Target, a BON domain-containing protein from Paraburkholderia (possibly a single domain of it): MASAAASAAVAPPLERKNWFNDPFFALSHTLPGCPLPLGPLMTRAQMEDDAHYRVERGTTCWLAHKCTKPNSYMYDQPIAEAIRAHFADSRQFDGTSLWITVQRRFVYAEGCAPASFDRQALRQQLEAIPDVEQVFIRVGTGVSAPAPYKTLAAPDRPTGADDAQ

Starting nanobody (VHH): QVQLVESGGGSVQAGGSLRLSCAASGSISNIVEMGWYRQAPGKQRELVAAIQSSGSTNYADFVKGRFTISRDNAKNTVYLQMNSLKPEDTAVYYCKANKERGSGGSIVLEYWGQGTQVTVSS

This is the structural model for those sequences.
């Protein structure tokens, strides 16, 4: 029975990290039981795969003189600041738990809200933020259904249906 | 530096019950979530249930109220009570712990146990 030598050298733990420091923050955290989104956390392998695209993206509009920054990811911090400012005094998120991730001018709103929460209004407000390219709303109704977004518990979950309409 | 030790697996007839335990030791501060996953031969590892340090739980759809995850914070141990077991539940069950590191949880380390076999006979 004895496995020799307890080659019990445990493999190093898998590390997930926000390698590129993409903005990730809560708009609210008041609905208990809503799982935290995986957000921008990724493994080293995913980071290495993604790094190639980050260097090459965003240059077209710069070369055409149609934007002020040469890389789409450089917009993400100003976009995040604008979102925070827009919602700074808002009470529309009471009773929800919602998080924002910003990557390459895409805004992901993920979390949980009651059925009465106006998801279309949120989409429209985020779309109106300067330099936002696209908005994804992945907000479950209540907390009893599986999250429509990736989480630490289910990092490979297919993203939920983001009915753009 | 987190060690996870599973126990409680074994063989049981369909309709029976088992209780799995997973004790965490070592550098256990900032474990924000623990959970159970299973892998049957020829299948991918899948979430069964997870519990956050807040006490919030998340269950896979196939559980359908048959399994309950719970946590004893004083012992740093999570349990999976498995009732109404079916042959389809036969798998190796793994404990997982997610530990945050860095400011604002900017880094997460995933630790796995070595697994415990659950076999459900028809």
């Amino acid at each position: 029975m004895a496995s020799a030598a307890a080659s019990a050298a445990v493999a190093p733990p898998l590390e997930r990290k926000n390698w590129f420091n993409d903005p990730f923050f809560a708009l609210s955290h008041t609905l208990p039981g809503c799982p935290l989104p995986l957000g921008p956390l990724m493994t080293r392998a995913q980071m290495e795969d993604d790094a190639h695209y980050r260097v090459e993206r965003g240059t077209t509009c710069w070369l055409a003189h149609k934007c002020t920054k040469p890389n789409s990811y450089m917009y993400d911090q100003p976009i995040a600041e604008a979102i925070r400012a827009h919602f700074a005094d808002s009470r529309q998120f009471d009773g929800t738990s919602l998080w924002i991730t910003v990557q390459r001018r895409f805004v992901y709103a993920e979390g949980c809200a009651p059925a009465s929460f106006d998801r279309q209004a949120l989409r429209q407000q985020l779309e109106a933020i300067p330099d936002v390219e696209q908005v994804f709303i992945r907000v479950g109704t209540g907390v009893s259904a599986p999250a429509p977004y990736k989480t630490l518990a289910a990092p490979d979950r297919p993203t939920g249906a983001d009915d753009a309409q | 530096q987190v060690q996870l030790v599973e126990s409680g697996g074994g063989s049981v007839q369909a309709g029976g019950s088992l209780r799995l335990s997973c004790a965490a030791s070592g550098s256990i501060s900032n474990i924000v979530e623990m959970g159970w996953y299973r892998q049957a031969p020829g299948k991918q590892r899948e979430l069964v249930a997870a519990i956050q340090s807040s006490g919030s739980t998340n269950y896979a759809d196939f559980v359908k109220g048959r399994f309950t995850i719970s946590r004893d914070n004083a012992k740093n141990t999570v349990y999976l009570q498995m009732n109404s077991l079916k042959p389809e539940d036969t798998a190796v069950y793994y404990c997982k712990a997610n530990k945050e590191r860095g400011s604002g949880g900017s880094i997460v380390l995933e630790y796995w146990g070595q697994g415990t076999q659950v076999t459900v006979s028809s």

Numbering is sequential along each chain, not by an antibody scheme. All structures and effects on binding are computational predictions, with no experimental measurement behind them.

The site comprises the target's L14–K17 strand and its neighbors P13 and N18, a largely nonpolar surface including F24, F25 and P32–L41, and a stretch around L152 and A153. Nanobody CDR3 runs along the strand, with residues 106, 108 and 110 forming backbone hydrogen bonds to target N18, R16 and L14. Nanobody E33, Y37 and K96 hydrogen-bond to the backbone of target L152 and A153, and L47 rests against A153. The starting nanobody is the initial working design. Substitutions always refer to the nanobody.

The first mutant, G104→F, S106→E and V108→L in CDR3, comes out behind in the prediction. G104 has no stable contact, whereas S106 and V108 pair with the target strand and V108 also touches target L41 and L152. The mutant cannot be placed reliably, so its contacts offer no explanation.

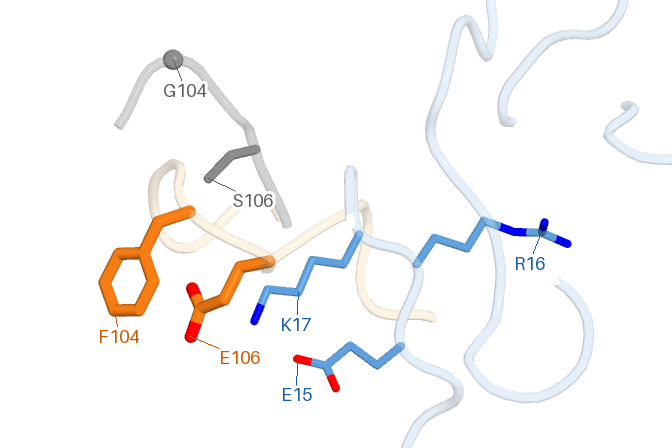
G104→F and S106→E on the earlier design's pose near target E15, R16 and K17, with old side chains gray, new ones orange and target residues blue. Only one of the repeated predictions is pictured each time, with dashes for its possible hydrogen bonds; only those that persist from model to model count as bonds in the text.

Combining G105→W with S106→E and V108→L is predicted to diminish binding greatly. G105 only grazes target L41, and the new binding mode is uncertain. The two substitutions shared with the first mutant could disturb strand pairing, but neither is tested alone.

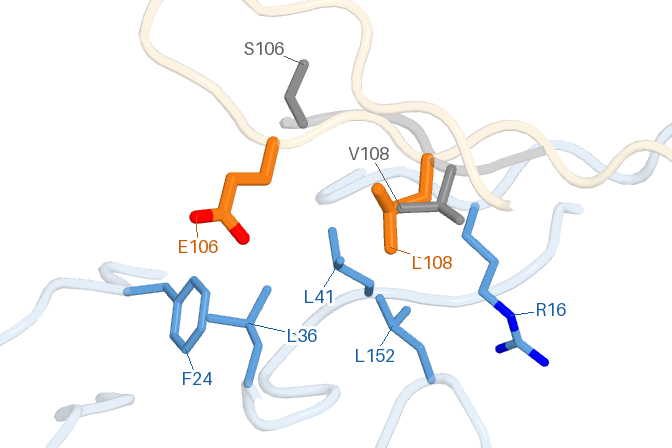
V108→L and S106→E with target R16, F24, L36, L41 and L152.

With A50→W and Q52→R in CDR2 and S106→T in CDR3, the nanobody falls far behind in the prediction. A50 lies at the edge of target A153, and Q52 brushes target C34–L36. Larger side chains may crowd these spots, although no dependable pose confirms this.

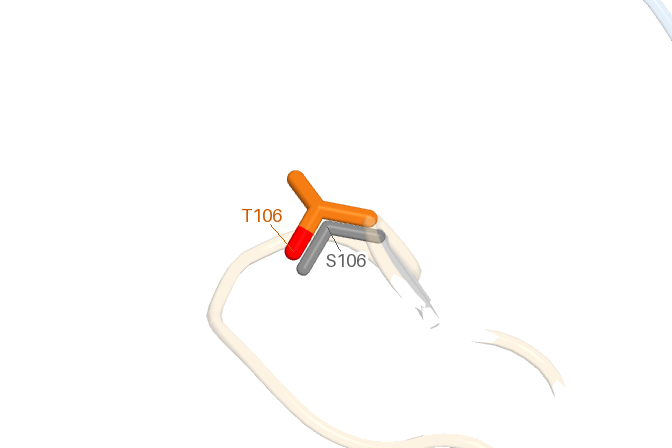
S106→T, with no target residue near enough to be drawn.

A50→I, Q52→F, G105→H and L109→E together bring a large predicted loss of binding. Three lightly contacting residues grow, and L109, which lies against target P13 and E15, becomes acidic. Repulsion from E15 is plausible, but the complex is too uncertain to show it.

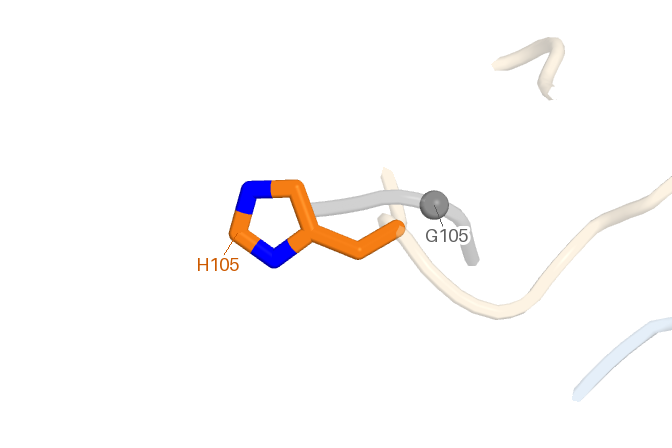
G105→H on the earlier design's pose, with no target residue in drawing range.

The mutant A50→S, V108→I and E110→L also comes out far behind in the prediction, with no reliable placement. E110 packs against target L14 and R16 and forms a salt bridge with R16. Leucine cannot supply that charge pair, which may account for part of the loss.

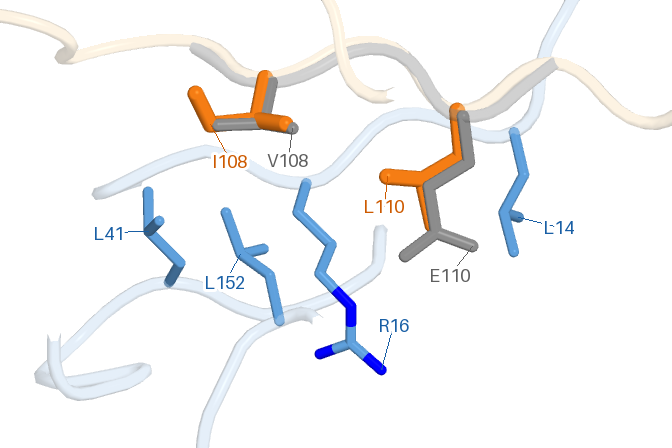
V108→I and E110→L with target L14, R16, L41 and L152.

A50→Y, I107→W and V108→M are predicted to diminish binding sharply. I107 lies across target E15 and K17, while V108 faces L41 and L152. All three replacements are larger and may fit poorly, but without a trustworthy pose none can be singled out.

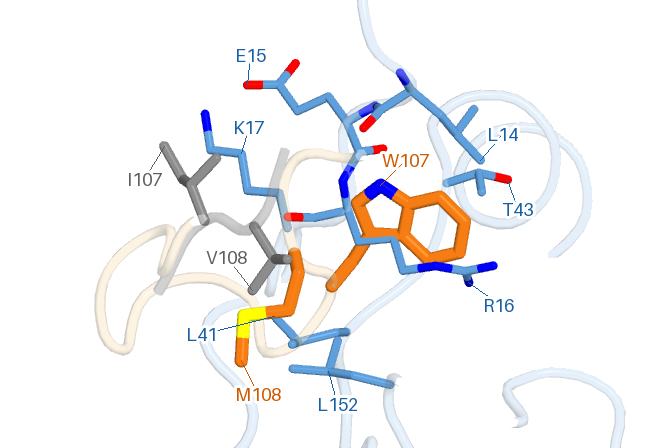
I107→W and V108→M on the earlier design's pose, with target L14–K17, L41, T43 and L152.

The combination S56→T, R101→E, I107→T and E110→D comes out behind in the prediction. In the working design, CDR2 residue S56 hydrogen-bonds to the backbone of target G33, R101 pairs with target E15, and I107 and E110 lie along the strand. Reversing the charge at 101 could turn attraction into repulsion, though the new contacts are unresolved.

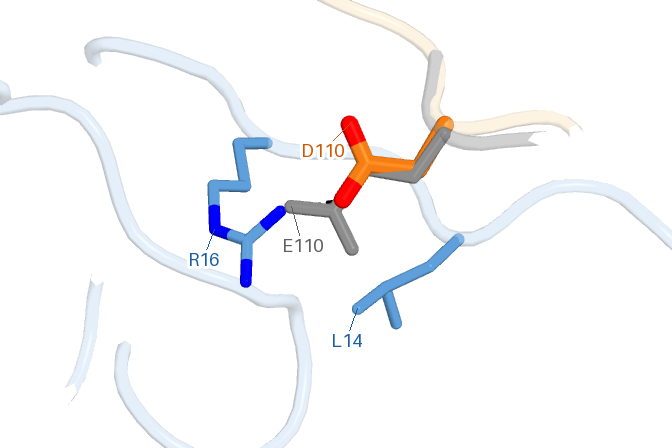
E110→D with target L14 and R16.

G104→F with G105→W is predicted to boost binding, and this mutant becomes the working design. Where the glycines offered almost no contact, F104 now packs against target L36, and W105 against L36, L41 and L152. The aromatic rings probably help by covering exposed leucines, and replacing glycine may also stiffen the loop. Each substitution appeared earlier in a losing mutant, but alongside S106→E and V108→L.

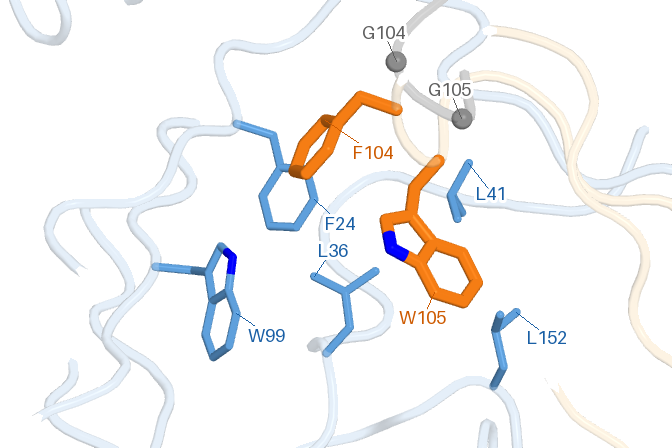
G105→W and G104→F with target F24, L36, L41, W99 and L152.

On this aromatic background, S106→E, I107→T and V108→L come out far behind in the prediction. These consecutive residues form backbone bonds to target N18 and R16 and side-chain contacts with E15, K17 and L152. Changing them together may unsettle the strand pairing, but no credible pose is available to check.

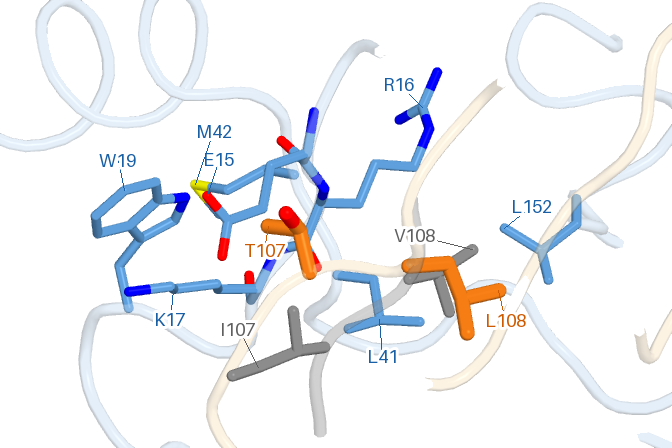
V108→L and I107→T on the earlier design's pose, with target E15–K17, W19, L41, M42 and L152.

A steep drop in predicted binding follows S56→Y, N58→D, R101→N and S106→A. Nanobody N58 and R101 make only marginal contacts in the working design, and S106 bonds through its backbone. Tyrosine may be too large to reproduce the bond from S56 to target G33, although the mutant's placement is uncertain.

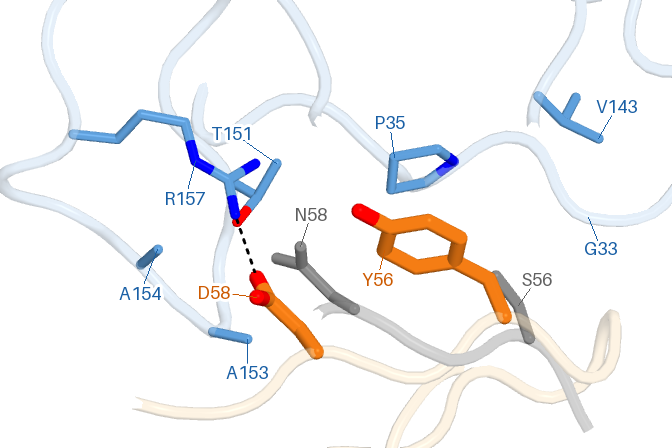
S56→Y and N58→D with target G33, P35, V143, T151, A153, A154 and R157.

L109→Y, E110→D and Y111→R, at the end of CDR3, leave the nanobody far behind in the prediction. The original residues cover target P13–R16, with Y111 against P13. Arginine may be a poor substitute for an aromatic ring beside proline, but no reliable complex supports a specific cause.

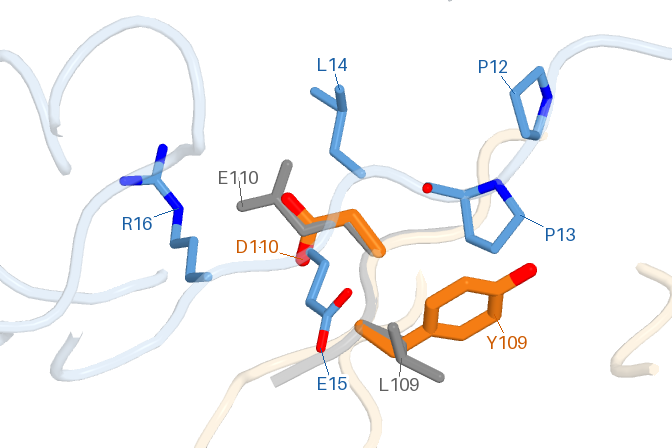
E110→D and L109→Y on the earlier design's pose, with target P12–R16.

The mutant S53→T, S54→D, I107→T and E110→D comes out ahead in the prediction and is carried forward. CDR2 positions 53 and 54 have no stable target contact before or after. T107 keeps the packing against target E15 and K17, and its β-branched shape, like that of isoleucine, suits a strand. D110 keeps the backbone bond to L14 and the salt bridge to R16 but loses the packing against both. The contacts thus show tolerance without explaining the gain.

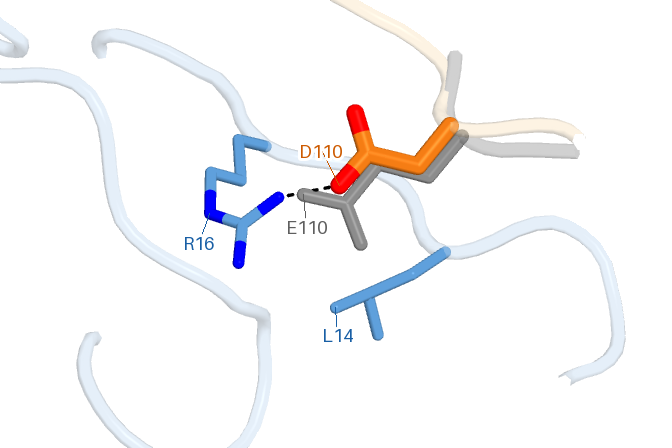
E110→D with target L14 and R16.

S56→N, together with N98→E and W105→N in CDR3, is predicted to diminish binding severely, and the nanobody shifts to a different pose. Position 56 loses its bond to target G33. E98 forms salt bridges with target R57 and R104 in place of packing against L152. W105 had covered target F24, L36, L41 and L152 and bonded to the backbone of P37 and L38, whereas N105 only skims M42, D50 and Q103. The new charge pairs apparently cannot make up for the lost contacts.

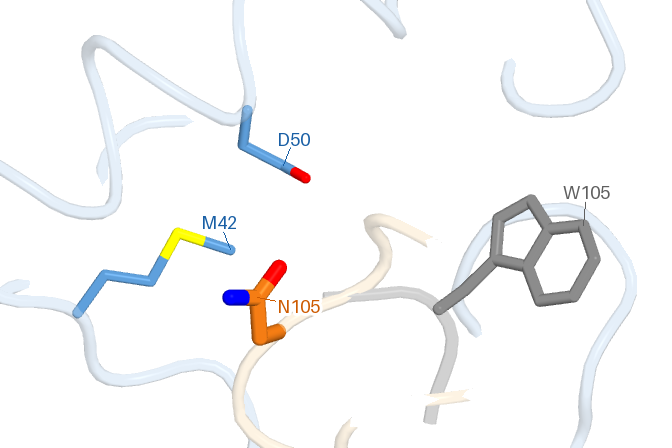
W105→N with target M42 and D50, the old binder laid onto the new pose.

R101→L, V108→L and D110→E are predicted to boost binding and enter the working design. Position 101 has no steady contact on either side of the change, so the starting salt bridge to target E15 appears dispensable by now. L108 keeps valine's backbone bond to R16 and its contacts with L41 and L152. The longer E110 regains packing against L14 while still pairing with R16. Fuller packing may contribute, though the three effects are not separated.

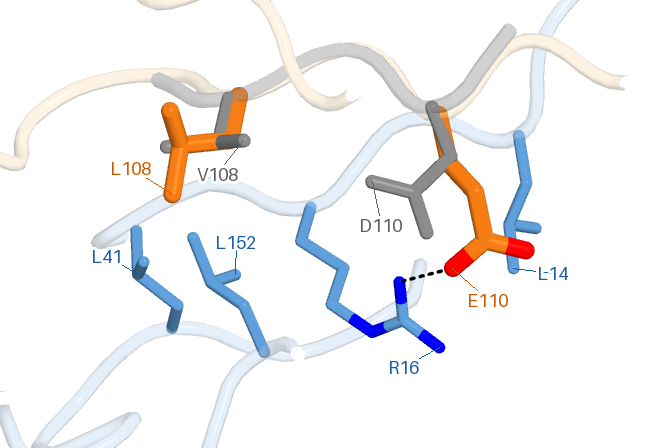
V108→L and D110→E with target L14, R16, L41 and L152.

With N30→G in CDR1 and E100→L and S106→E in CDR3, the mutant comes out ahead in the prediction and becomes the working design. Position 30 stays clear of the target, L100 just reaches target L41, and E106 preserves the backbone bond to N18. Elsewhere, nanobody N98 gains a hydrogen bond to the backbone of target L152, F104 gains F25, and W105 trades L152 for P37. The benefit may therefore come indirectly, from a resettled loop. E106, T107 and L108, unfavorable as a set earlier, are all accommodated on this background.

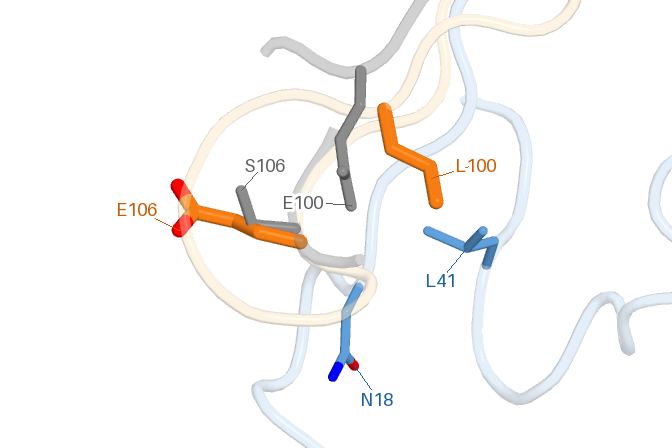
S106→E and E100→L with target N18 and L41.

Reverting the aromatic pair by F104→G and W105→G is predicted to diminish binding, and the working design is retained. Position 104 loses target F24 and F25. Position 105 loses F24, L36 and P37, including the hydrogen bond to P37, and barely reaches L41. Nanobody L108 also loses L41, and a new contact between L100 and target L152 evidently does not compensate. This supports the value of the pair on a second background, without dividing the credit between its members.

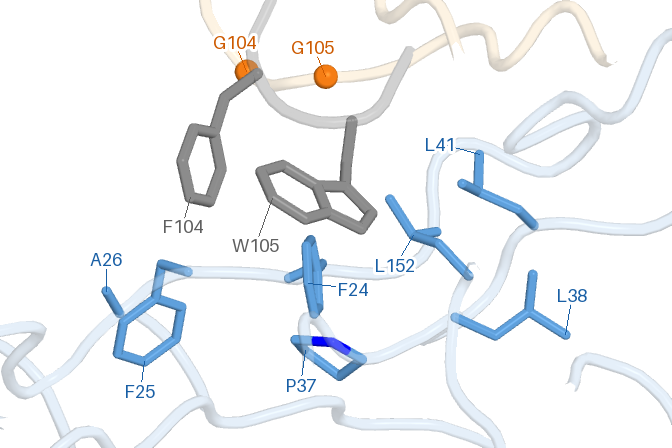
W105→G and F104→G with target F24–A26, P37, L38, L41 and L152.

The mutant D54→W, N98→V, W105→V and Y111→F comes out far behind in the prediction. D54 has no lasting contact, and Y111 rests on target P13. Valine lacks the side-chain hydrogen-bonding groups with which N98 and W105 can reach the backbone of target L152 and P37, and it covers much less surface than tryptophan. These are plausible causes, but the pose is unresolved.

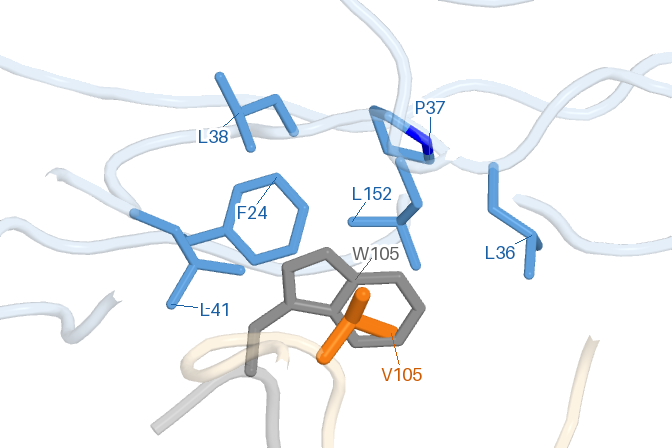
W105→V on the earlier design's pose, with target F24, L36–L38, L41 and L152.

The best design overall is the last working design, which is far ahead of the start in the prediction and has a confidently modelled interface. It carries N30→G, S53→T, S54→D, E100→L, R101→L, G104→F, G105→W, S106→E, I107→T and V108→L, with E110 restored.

Final nanobody: QVQLVESGGGSVQAGGSLRLSCAASGSISGIVEMGWYRQAPGKQRELVAAIQTDGSTNYADFVKGRFTISRDNAKNTVYLQMNSLKPEDTAVYYCKANKLLGSFWETLLEYWGQGTQVTVSS

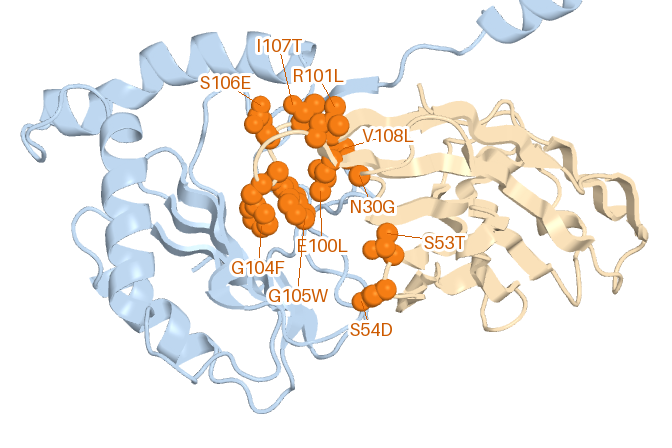
The whole final complex, with the target pale blue, the nanobody pale orange and side chains that differ from the start shown as orange spheres.

The predictions favor a CDR3 that pairs with the target's L14–N18 backbone through positions 106, 108 and 110 and sets large aromatic side chains on the adjacent nonpolar surface. F104 covers target F24 and F25, while W105 covers F24, L36, P37 and L41 and bonds to the P37 backbone. Along the strand, they favor a β-branched residue at 107, an aliphatic one at 108 facing target L41 and L152, and an acid at 110 for target R16, with L109 and Y111 against target P13. Nanobody E33, Y37, K96 and N98 supply polar groups for the backbone of target L152 and A153, and Q52 and S56 do the same for C34 and G33.

The predictions disfavor giving up tryptophan at 105 for a smaller side chain. Every mutant that alters nanobody A50, Q52, S56, N98, L109 or Y111, or removes the acid at 110, also falls behind, although none of these changes is tested alone. Substitutions at 106–108 appear in both winning and losing mutants, so they are best judged together with the rest of the loop.